An arginine in a loop, flanked by proline and glycine, marked this site on ribosome-binding factor A from Chlorobium phaeovibrioides. Beside it lay helices rich in acidic residues.

Target sequence: MSRRTEKVASLLQQELGAILEKEYPRGGPLLTVVEVKITADLGLARAFVSIIGNEEERAETMEFLNDETKNIRRILSSKIRHQFRRIPELEFREDLLYEKASRIEELLRSVRKESGENE

Starting antibody Fv: VH: QVQLVQSGAEVKKPGASVKVSCKASGYTFTSYYMHWVRQAPGQGLEWMGRITAKSGFTKYAPRLQDRVTMTRDTSTSTVYMELSSLRSEDTAVYYCARVGYRPSSRIYWGQGTTVTVSS VL: DVVMTQSPLSLPVTLGQPASISCKSSQSLRYGNRPDGLNWFQQRPGQSPRRLIYEVSNRDSGVPDRFSGSGSGTDFTLKISRVEAEDVGVYYCMQDTFYPFTFGQGTRLEIK

In silico complex, binder last:
Amino acid sequence: MSRRTEKVASLLQQELGAILEKEYPRGGPLLTVVEVKITADLGLARAFVSIIGNEEERAETMEFLNDETKNIRRILSSKIRHQFRRIPELEFREDLLYEKASRIEELLRSVRKESGENE
Amino acid sequence: QVQLVQSGAEVKKPGASVKVSCKASGYTFTSYYMHWVRQAPGQGLEWMGRITAKSGFTKYAPRLQDRVTMTRDTSTSTVYMELSSLRSEDTAVYYCARVGYRPSSRIYWGQGTTVTVSS
Amino acid sequence: DVVMTQSPLSLPVTLGQPASISCKSSQSLRYGNRPDGLNWFQQRPGQSPRRLIYEVSNRDSGVPDRFSGSGSGTDFTLKISRVEAEDVGVYYCMQDTFYPFTFGQGTRLEIK
């Protein structure tokens, strides 16, 4: 990964986080932009989001993000156009790492109970 | 112009159900939440729940979740709130309110529907 | 549920004088990096509620600049710099950080 690509990805992560603080509905589940991956030609940025909620809440949040992608990209463009020659297309993807970590933690808890250990 | 027109006043006996309608006009119905808030005589405001017009997903106040059902009809741009097993303490004015996804979006309110529960 | 506690519950004010309403939440309204989910509503006699302030200090469009909100965490304040006759009514704080959304018990503003 080039130093330029890493800097762009970090900038986009920061700016998308700030945009969502103003655009994301109140009362929704916790939504965090955890990583942005950008193509080498800077044409596409994939924003990975963590959503802490049940399956229905996560689905509703992803629907919101997908419906609002063009609007969010327009806002992003207005904030960073002086730093870029071309604003990348934007995609949102759900990061399932939290769900996997929670599942592993649950399994570890059940193994400890069966062995008779506390914690 | 945004308008929310609610159904007329209702008088009910304890144990009955009531279904209040809220007909929306002047905006894209499927782009917003509809919230329900009630106010007993001489009392403060109580949030009852909300429905996502596009998906039909609901969130209810836990105190009411066993008795309240919110639905919508996208073909008529109408939201319904049904409250079952009515009690005298359910006597209130019931408001619908259009709430945007963005926190900054203006909230529009229906005119209120008085529901009186008496034997 | 987050309990919202307002004081005072009754607020008689002389026209042209300032007014101040306190709202305290039973837990912090901070969630992630977002502004605190604290709102102020006004309900004039016989009318539906109207939001004045969202996210602590942002006035809704059409709300006079004599209304201002401040605070953070669990302590919030609505101020009216110079009370006018049209300001008579009941004022509610409301939190929308956590479900269920909850209102304060209300503050009745009256002209002396």
């Amino acid at each position: 990964m080039s130093r330029r690509t890493e800097k762009v990805a970090s900038l986009l992560q920061q700016e998308l986080g700030a945009i969502l603080e103003k655009e994301y509905p109140r009362g929704g589940p916790l939504l965090t932009v955890v990583e942005v991956k950008i193509t080498a030609d800077l044409g596409l940025a994939r924003a990975f989001v963590s959503i802490i909620g049940n399956e229905e809440e996560r689905a509703e949040t992803m629907e919101f993000l997908n419906d609002e992608t063009k609007n969010i990209r327009r806002i992003l463009s207005s904030k960073i156009r002086h730093q870029f020659r071309r604003i990348p297309e934007l995609e949102f993807r759900e990061d399932l790492l939290y769900e996997k970590a929670s599942r592993i933690e649950e399994l570890l808890r059940s193994v400890r109970k069966e062995s008779g250990e506390n914690e | 112009q945004v308008q929310l027109v609610q159904s007329g006043a209702e008088v009910k006996k304890p144990g009955a159900s009531v279904k209040v309608s809220c007909k929306a006009s002047g905006y894209t119905f499927t782009s917003y939440y509809m919230h329900w808030v009630r106010q007993a005589p001489g009392q403060g405001l109580e949030w009852m729940g909300r429905i996502t017009a596009k998906s039909g997903f609901t969130k209810y106040a836990p105190r009411l979740q066993d008795r309240v059902t919110m639905t919508r009809d996208t073909s008529t741009s109408t939201v319904y709130m049904e409250l079952s097993s009515l009690r005298s303490e359910d006597t209130a004015v019931y408001y619908c309110a259009r709430v945007g996804y963005r926190p900054s979006s203006r909230i529009y309110w229906g005119q209120g529907t008085t529901v009186t529960v008496s034997s | 549920d987050v309990v919202m506690t307002q004081s005072p519950l009754s607020l008689p004010v002389t026209l042209g004088q300032p007014a101040s309403i306190s709202c305290k939440s039973s837990q912090s309204l901070r969630y992630g990096n977002r502004p605190d989910g604290l709102n102020w509503f006004q309900q004039r006699p016989g009318q539906s509620p109207r939001r004045l302030i969202y996210e602590v200090s942002n006035r809704d469009s059409g709300v006079p600049d004599r209304f201002s909100g401040s605070g953070s965490g669990t302590d919030f304040t609505l101020k009216i710099s110079r009370v006018e006759a049209e300001d008579v009514g009941v004022y509610y704080c409301m939190q929308d950080t956590f479900y269920p959304f909850t209102f304060g018990q209300g503050t009745r503003l009256e002209i002396k």

All structures and binding effects described here were predicted by computer, and none was measured. Numbering runs sequentially along each chain.

Initially, the light chain surrounded that arginine, target Arg26, while heavy-chain CDR-H2 faced the target's acidic stretch from Glu56 to Asp67.

The first variant combined heavy-chain Lys54→Tyr/Phe57→Met/Arg102→Asn with light-chain Glu55→Asp. Phe57 had rested against target Glu56 and Glu60, while the others formed salt bridges to target Glu63, Asp67, Glu23 and Arg26. It ranked far worse. No reliable pose emerged, perhaps because several charge pairs were disturbed together.

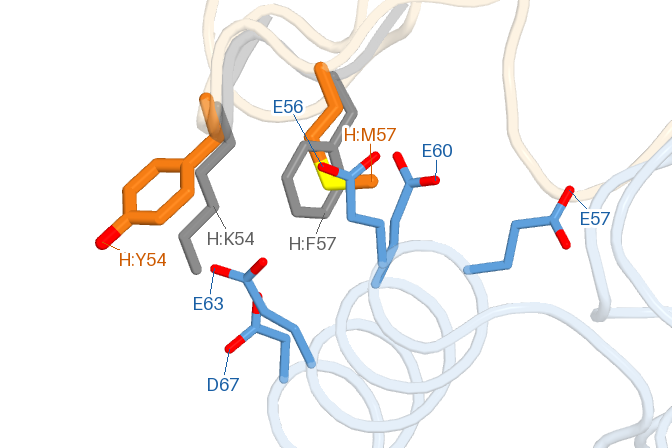
Heavy-chain Lys54→Tyr/Phe57→Met near target Glu60, Glu63 and Asp67, with old side chains gray, new ones orange and target residues blue. In every panel, a dashed line is a polar contact in that particular model; the discussion ignores those that don't recur across predictions.

Heavy-chain Ser55→Asn came next, with light-chain Arg34→Tyr/Tyr99→Asn. Arg34 had hydrogen-bonded to the target backbone at Glu21, Tyr24 and Pro25; Ser55 grazed target Glu63, and Tyr99 covered target Gly27. The predicted effect was strongly negative, leaving the placement uncertain. Tyrosine probably could not reproduce arginine's spread of hydrogen bonds.

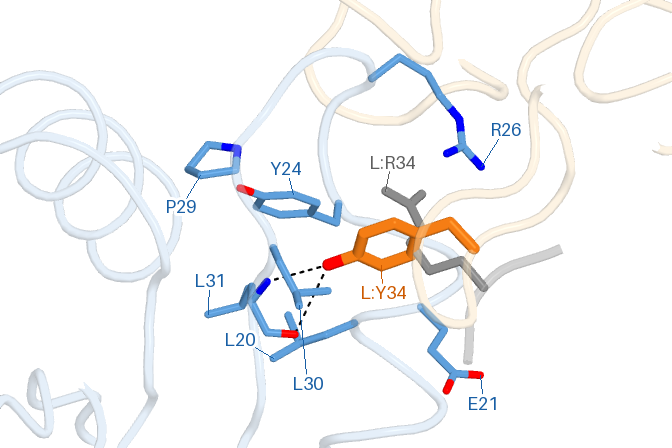
Light-chain Arg34→Tyr beside target Glu21, Tyr24 and Arg26.

Another variant joined heavy-chain Tyr33→Ala to light-chain Asp96→Gln/Tyr99→Ser. The tyrosines had lain against target Pro25 and Gly27, and Asp96 paired with target Arg26. The modelled interface deteriorated sharply and lost definition, plausibly because the loop lost both aromatic cover and a countercharge.

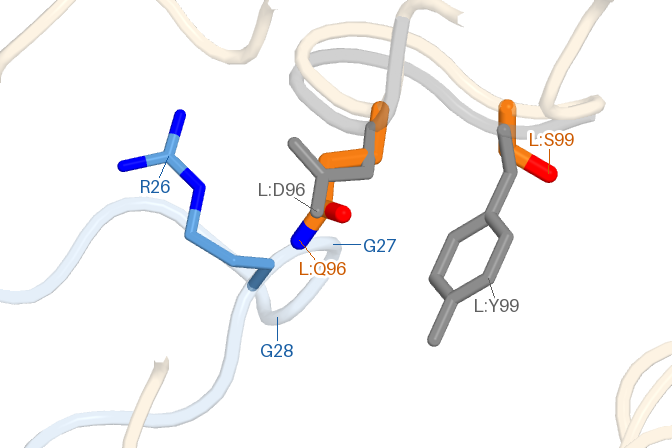
Light-chain Asp96→Gln/Tyr99→Ser at target Arg26 and Gly27.

Heavy-chain Arg102→His replaced the partner of target Glu23, while light-chain Arg34→Lys/Asp36→Thr/Thr97→Trp changed neighbours of target Arg26, to which Thr97 had hydrogen-bonded. This ranked far worse, without a dependable pose. Tryptophan may have crowded the target arginine.

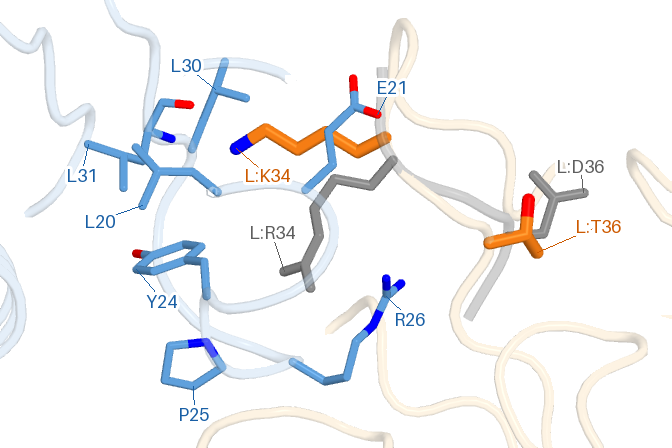
Light-chain Arg34→Lys/Asp36→Thr near target Glu21 and Arg26.

Heavy-chain Ser55→Asn/Tyr101→Trp accompanied light-chain Pro35→Ala/Phe101→Tyr. Tyr101 had contacted target Pro25 and Phe64, Pro35's backbone bonded to target Arg26, and Phe101 met target Gly27. The set was predicted to be very damaging, and no trustworthy contacts remained to explain why.

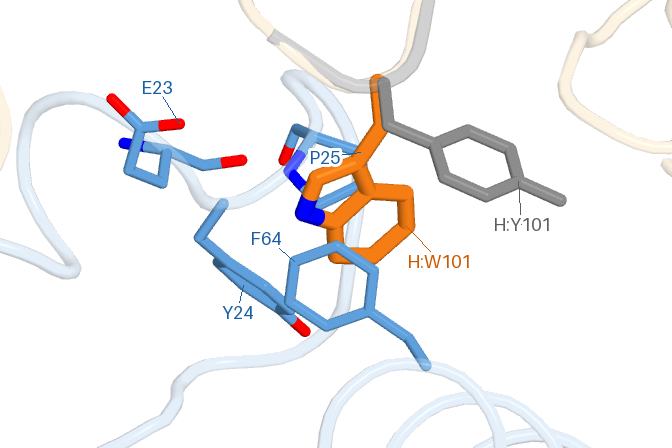
Heavy-chain Tyr101→Trp beside target Pro25 and Phe64.

Heavy-chain Arg50→Tyr/Lys59→Tyr/Tyr101→Met altered the same tyrosine and the salt-bridge partners of target Glu60 and Glu57. The variant ranked far below the running best and could not be placed reliably. Removing positive charge opposite an acidic helix was a likely contributor.

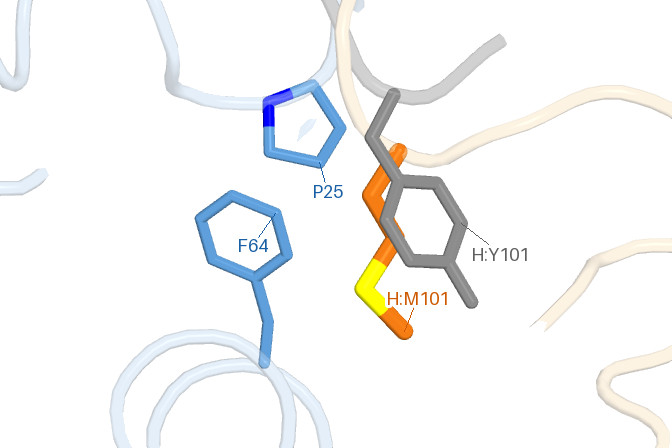
Heavy-chain Tyr101→Met beside target Pro25 and Phe64.

Heavy-chain Phe57→Tyr added a hydroxyl to the ring against target Glu56 and Glu60, while light-chain Pro35→Arg/Gly37→Tyr enlarged residues bordering target Arg26. The modelled interface deteriorated greatly. The pose was uncertain, but bulk and positive charge may have suited that arginine poorly.

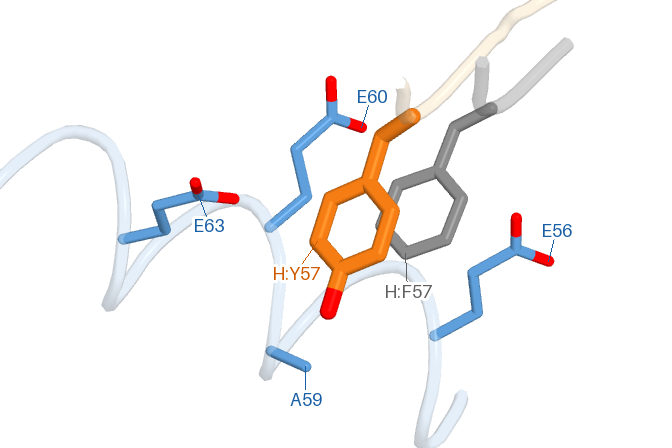
Heavy-chain Phe57→Tyr near target Glu56 and Glu60.

Heavy-chain Tyr101→Lys/Ser105→Glu was paired with light-chain Asn33→Gly. Tyr101 had touched target Pro25 and Phe64, Asn33 leaned on target Glu21, and Ser105 had no lasting contact. The variant ranked better and became the running best. Lys101 stayed against target Phe64 and gained a salt bridge to target Glu68, a plausible source of the gain, although no swap was isolated. Glu105 made no stable contact, and Gly33 only brushed target Glu21.

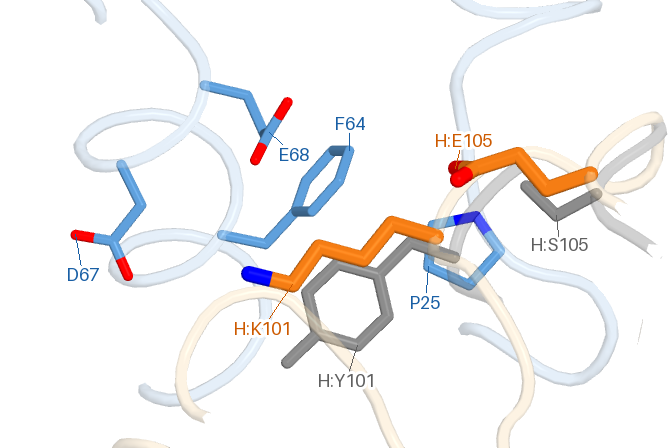
Heavy-chain Tyr101→Lys/Ser105→Glu with target Phe64 and Glu68.

On this background came heavy-chain Thr52→Glu/Lys59→His/Lys101→Leu and light-chain Tyr31→Val. Thr52 had hydrogen-bonded to target Glu60, the lysines paired with target Glu57 and Glu68, and Tyr31 touched target Leu30. The predicted effect was strongly negative, with no settled pose. Each heavy-chain swap shifted charge in the negative direction, probably a poor match for the acidic surface.

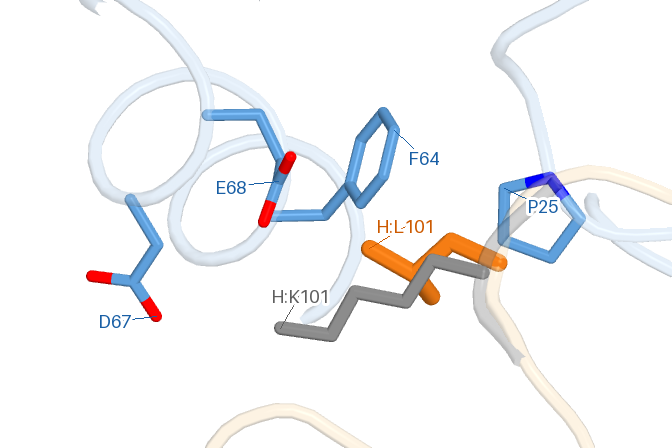
Heavy-chain Lys101→Leu near target Phe64 and Glu68.

Heavy-chain Phe57→Tyr returned alongside light-chain Arg34→Met/Pro35→Glu/Phe101→Thr, whose original residues had held the target loop from Tyr24 to Gly27. The combination ranked far worse. Its geometry was unresolved, though methionine's inability to donate side-chain hydrogen bonds may have mattered.

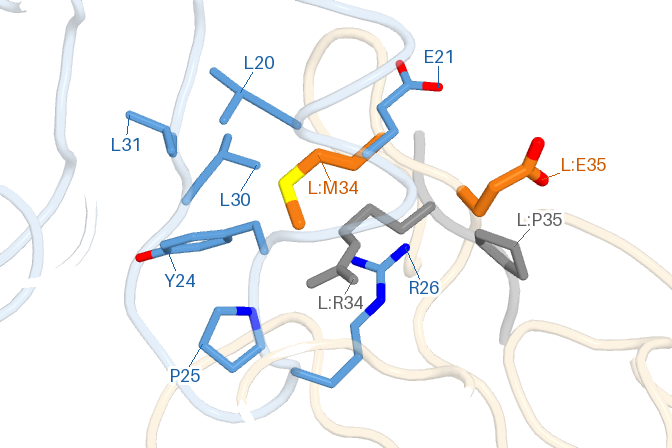
Light-chain Arg34→Met/Pro35→Glu around target Tyr24, Pro25 and Arg26.

Light-chain Gly33→His/Arg34→Asp/Gly37→Ser changed the same backbone-binding arginine and the glycines that skimmed target Glu21 and Arg26. These CDR-L1 swaps were predicted to be highly damaging. No clear pose resulted; aspartate might have been repelled by target Glu21 and nearby carbonyls.

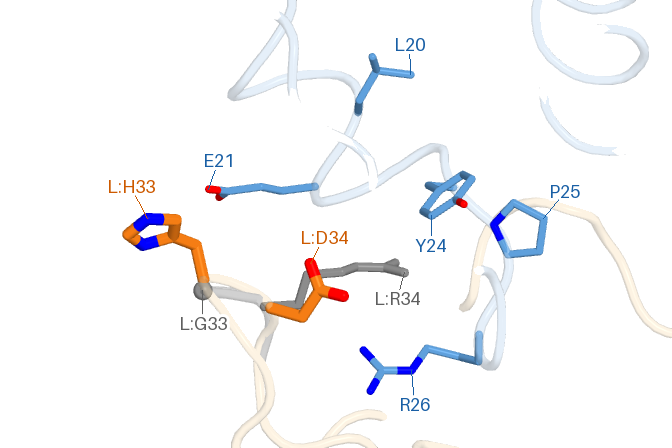
Light-chain Gly33→His/Arg34→Asp near target Glu21 and Arg26.

Heavy-chain Lys54→Asn/Arg102→His replaced the partners of target Asp67 and Glu23, while light-chain Arg34→Trp/Phe101→Glu changed residues against target Arg26 and Gly27. The modelled interface deteriorated severely and became indistinct, possibly because salt bridges and loop contacts suffered together.

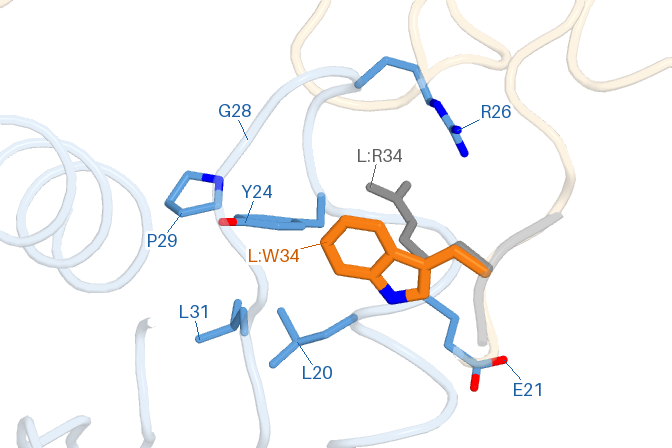
Light-chain Arg34→Trp beside target Glu21, Tyr24 and Arg26.

Heavy-chain Thr52→Arg/Lys101→Phe was combined with light-chain Tyr31→Leu/Tyr99→Phe. On the target, the old heavy-chain residues had engaged Glu60, Phe64 and Glu68, and the tyrosines Leu30 and Gly27. This variant ranked far better, and all its swaps were carried forward.

In a shifted pose, heavy-chain Arg52 bridged target Glu60 and Asp67 and lay against Phe64, while heavy-chain Phe101 nestled among target Tyr24, Phe64 and Glu68. Light-chain Phe99 stayed on target Gly27, whereas light-chain Leu31 made no consistent contact. Heavy-chain Arg50 and Arg102 lost their salt bridges. The broad reach of the new arginine and the aromatic packing probably outweighed the losses, though their shares could not be separated.

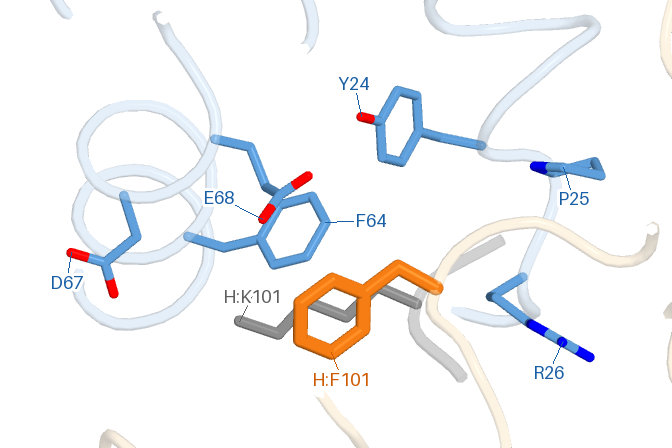
Heavy-chain Lys101→Phe among target Tyr24, Phe64 and Glu68.

Heavy-chain Arg52→Lys/Lys59→Arg then exchanged the bases facing target Glu60, Asp67 and Glu57, while light-chain Gly32→Tyr/Pro35→His changed residues by target Glu21 and Pro25. The predicted effect was strongly negative. The pose moved: Arg59 kept target Glu57, Tyr32 reached target Leu30, and His35's backbone bonded to target Arg26. Lys52 paired with target Glu63 and Asp67 but lost Glu60 and Phe64, suggesting that charge alone could not replace arginine's flat guanidinium group.

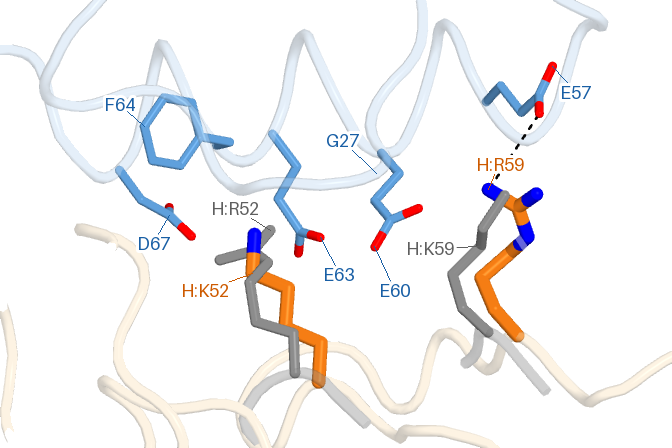
Heavy-chain Arg52→Lys/Lys59→Arg with target Glu57, Glu60 and Asp67.

Heavy-chain Lys54→His/Pro103→Met came with light-chain Gly32→Arg. Lys54 had paired with target Asp67, Pro103 rested on target Pro25, and Gly32 grazed target Glu21. The variant ranked far worse. His54 hydrogen-bonded to target Glu63 and Asp67, Met103 made only glancing contacts, and Arg32 found no regular partner. Losing a salt bridge and the proline packing likely contributed.

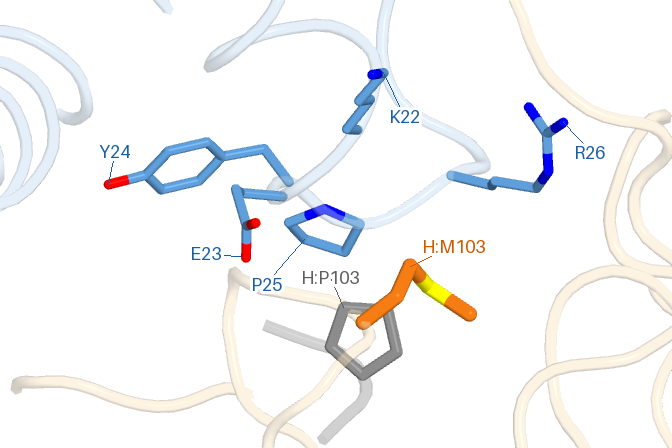
Heavy-chain Pro103→Met near target Lys22, Pro25 and Arg26.

Heavy-chain Ala53→Pro/Glu105→Ser/Arg106→Ser changed residues without persistent target contacts, while light-chain Phe99→Tyr modified the ring on target Gly27. This ranked worse. Tyr99 kept that contact, but the pose shifted, and target Glu60 paired with heavy-chain Arg50 instead of Arg52. An indirect effect on loop shape was possible.

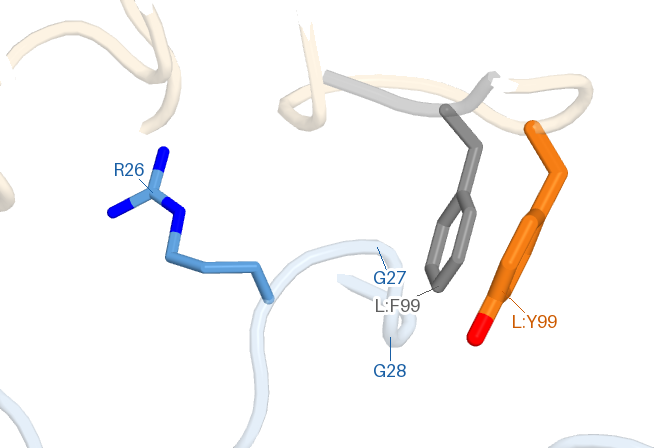
Light-chain Phe99→Tyr beside target Gly27.

Heavy-chain Ser55→Lys/Arg102→Lys was joined to light-chain Gly33→Tyr/Asp96→Gly. Ser55 had hydrogen-bonded to target Glu60, Arg102 lay on target Glu23 and Tyr24, Gly33's backbone bonded to target Glu21, and Asp96 paired with target Arg26. The swaps were predicted to be very damaging. Lys102 and Tyr33 preserved those contacts, but Lys55 moved to target Glu63 and Gly96 offered no countercharge. That lost salt bridge probably contributed, as may heavy-chain Arg52's release of target Glu60 and Phe64.

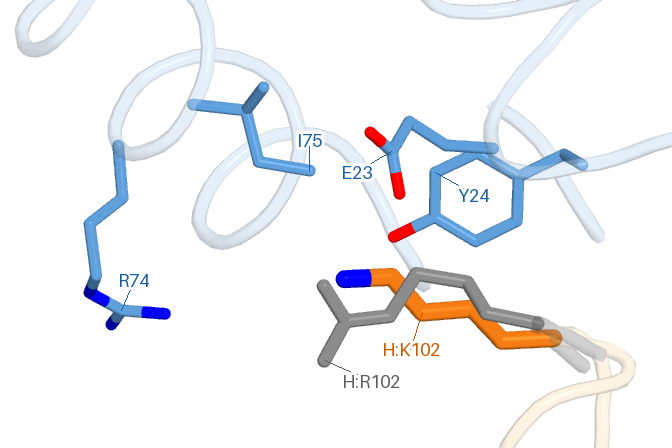
Heavy-chain Arg102→Lys near target Glu23, Tyr24 and Arg74.

The best design overall carried heavy-chain Thr52→Arg/Tyr101→Phe/Ser105→Glu and light-chain Tyr31→Leu/Asn33→Gly/Tyr99→Phe. It ranked far better than the start, with a confidently modelled interface.

Its sequence: VH: QVQLVQSGAEVKKPGASVKVSCKASGYTFTSYYMHWVRQAPGQGLEWMGRIRAKSGFTKYAPRLQDRVTMTRDTSTSTVYMELSSLRSEDTAVYYCARVGFRPSERIYWGQGTTVTVSS VL: DVVMTQSPLSLPVTLGQPASISCKSSQSLRLGGRPDGLNWFQQRPGQSPRRLIYEVSNRDSGVPDRFSGSGSGTDFTLKISRVEAEDVGVYYCMQDTFFPFTFGQGTRLEIK

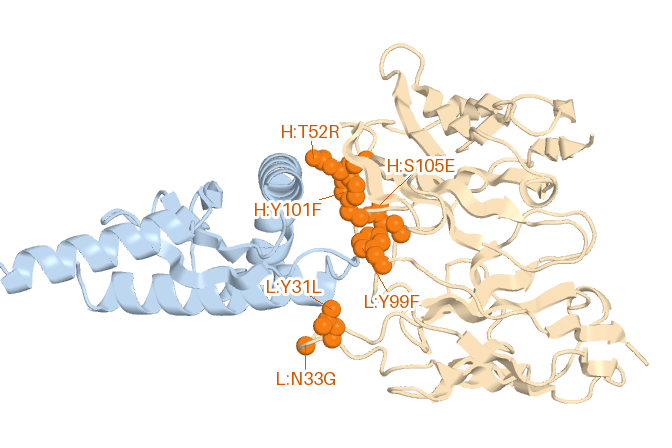
The whole complex, with the target pale blue, the binder pale orange and side chains differing from the start as orange spheres.

The predictions favored a basic CDR-H2 against the target's acidic helix: heavy-chain Arg52 spanning target Glu60 and Asp67, supported by heavy-chain Lys54 and Lys59, with Ser55 hydrogen-bonding and Phe57 packing alongside. They also favored heavy-chain Phe101 against target Tyr24 and Phe64, and heavy-chain Pro103 on target Pro25. At the target loop, they preferred acidic light-chain Asp96 opposite target Arg26, light-chain Arg34 and Pro35 against target Pro25, and an aromatic ring over target Gly27. The changes to avoid were stripping positive charge from CDR-H2, neutralizing light-chain Asp96 and replacing light-chain Arg34 or Pro35. Because swaps always came in groups, each single-position preference remained an inference.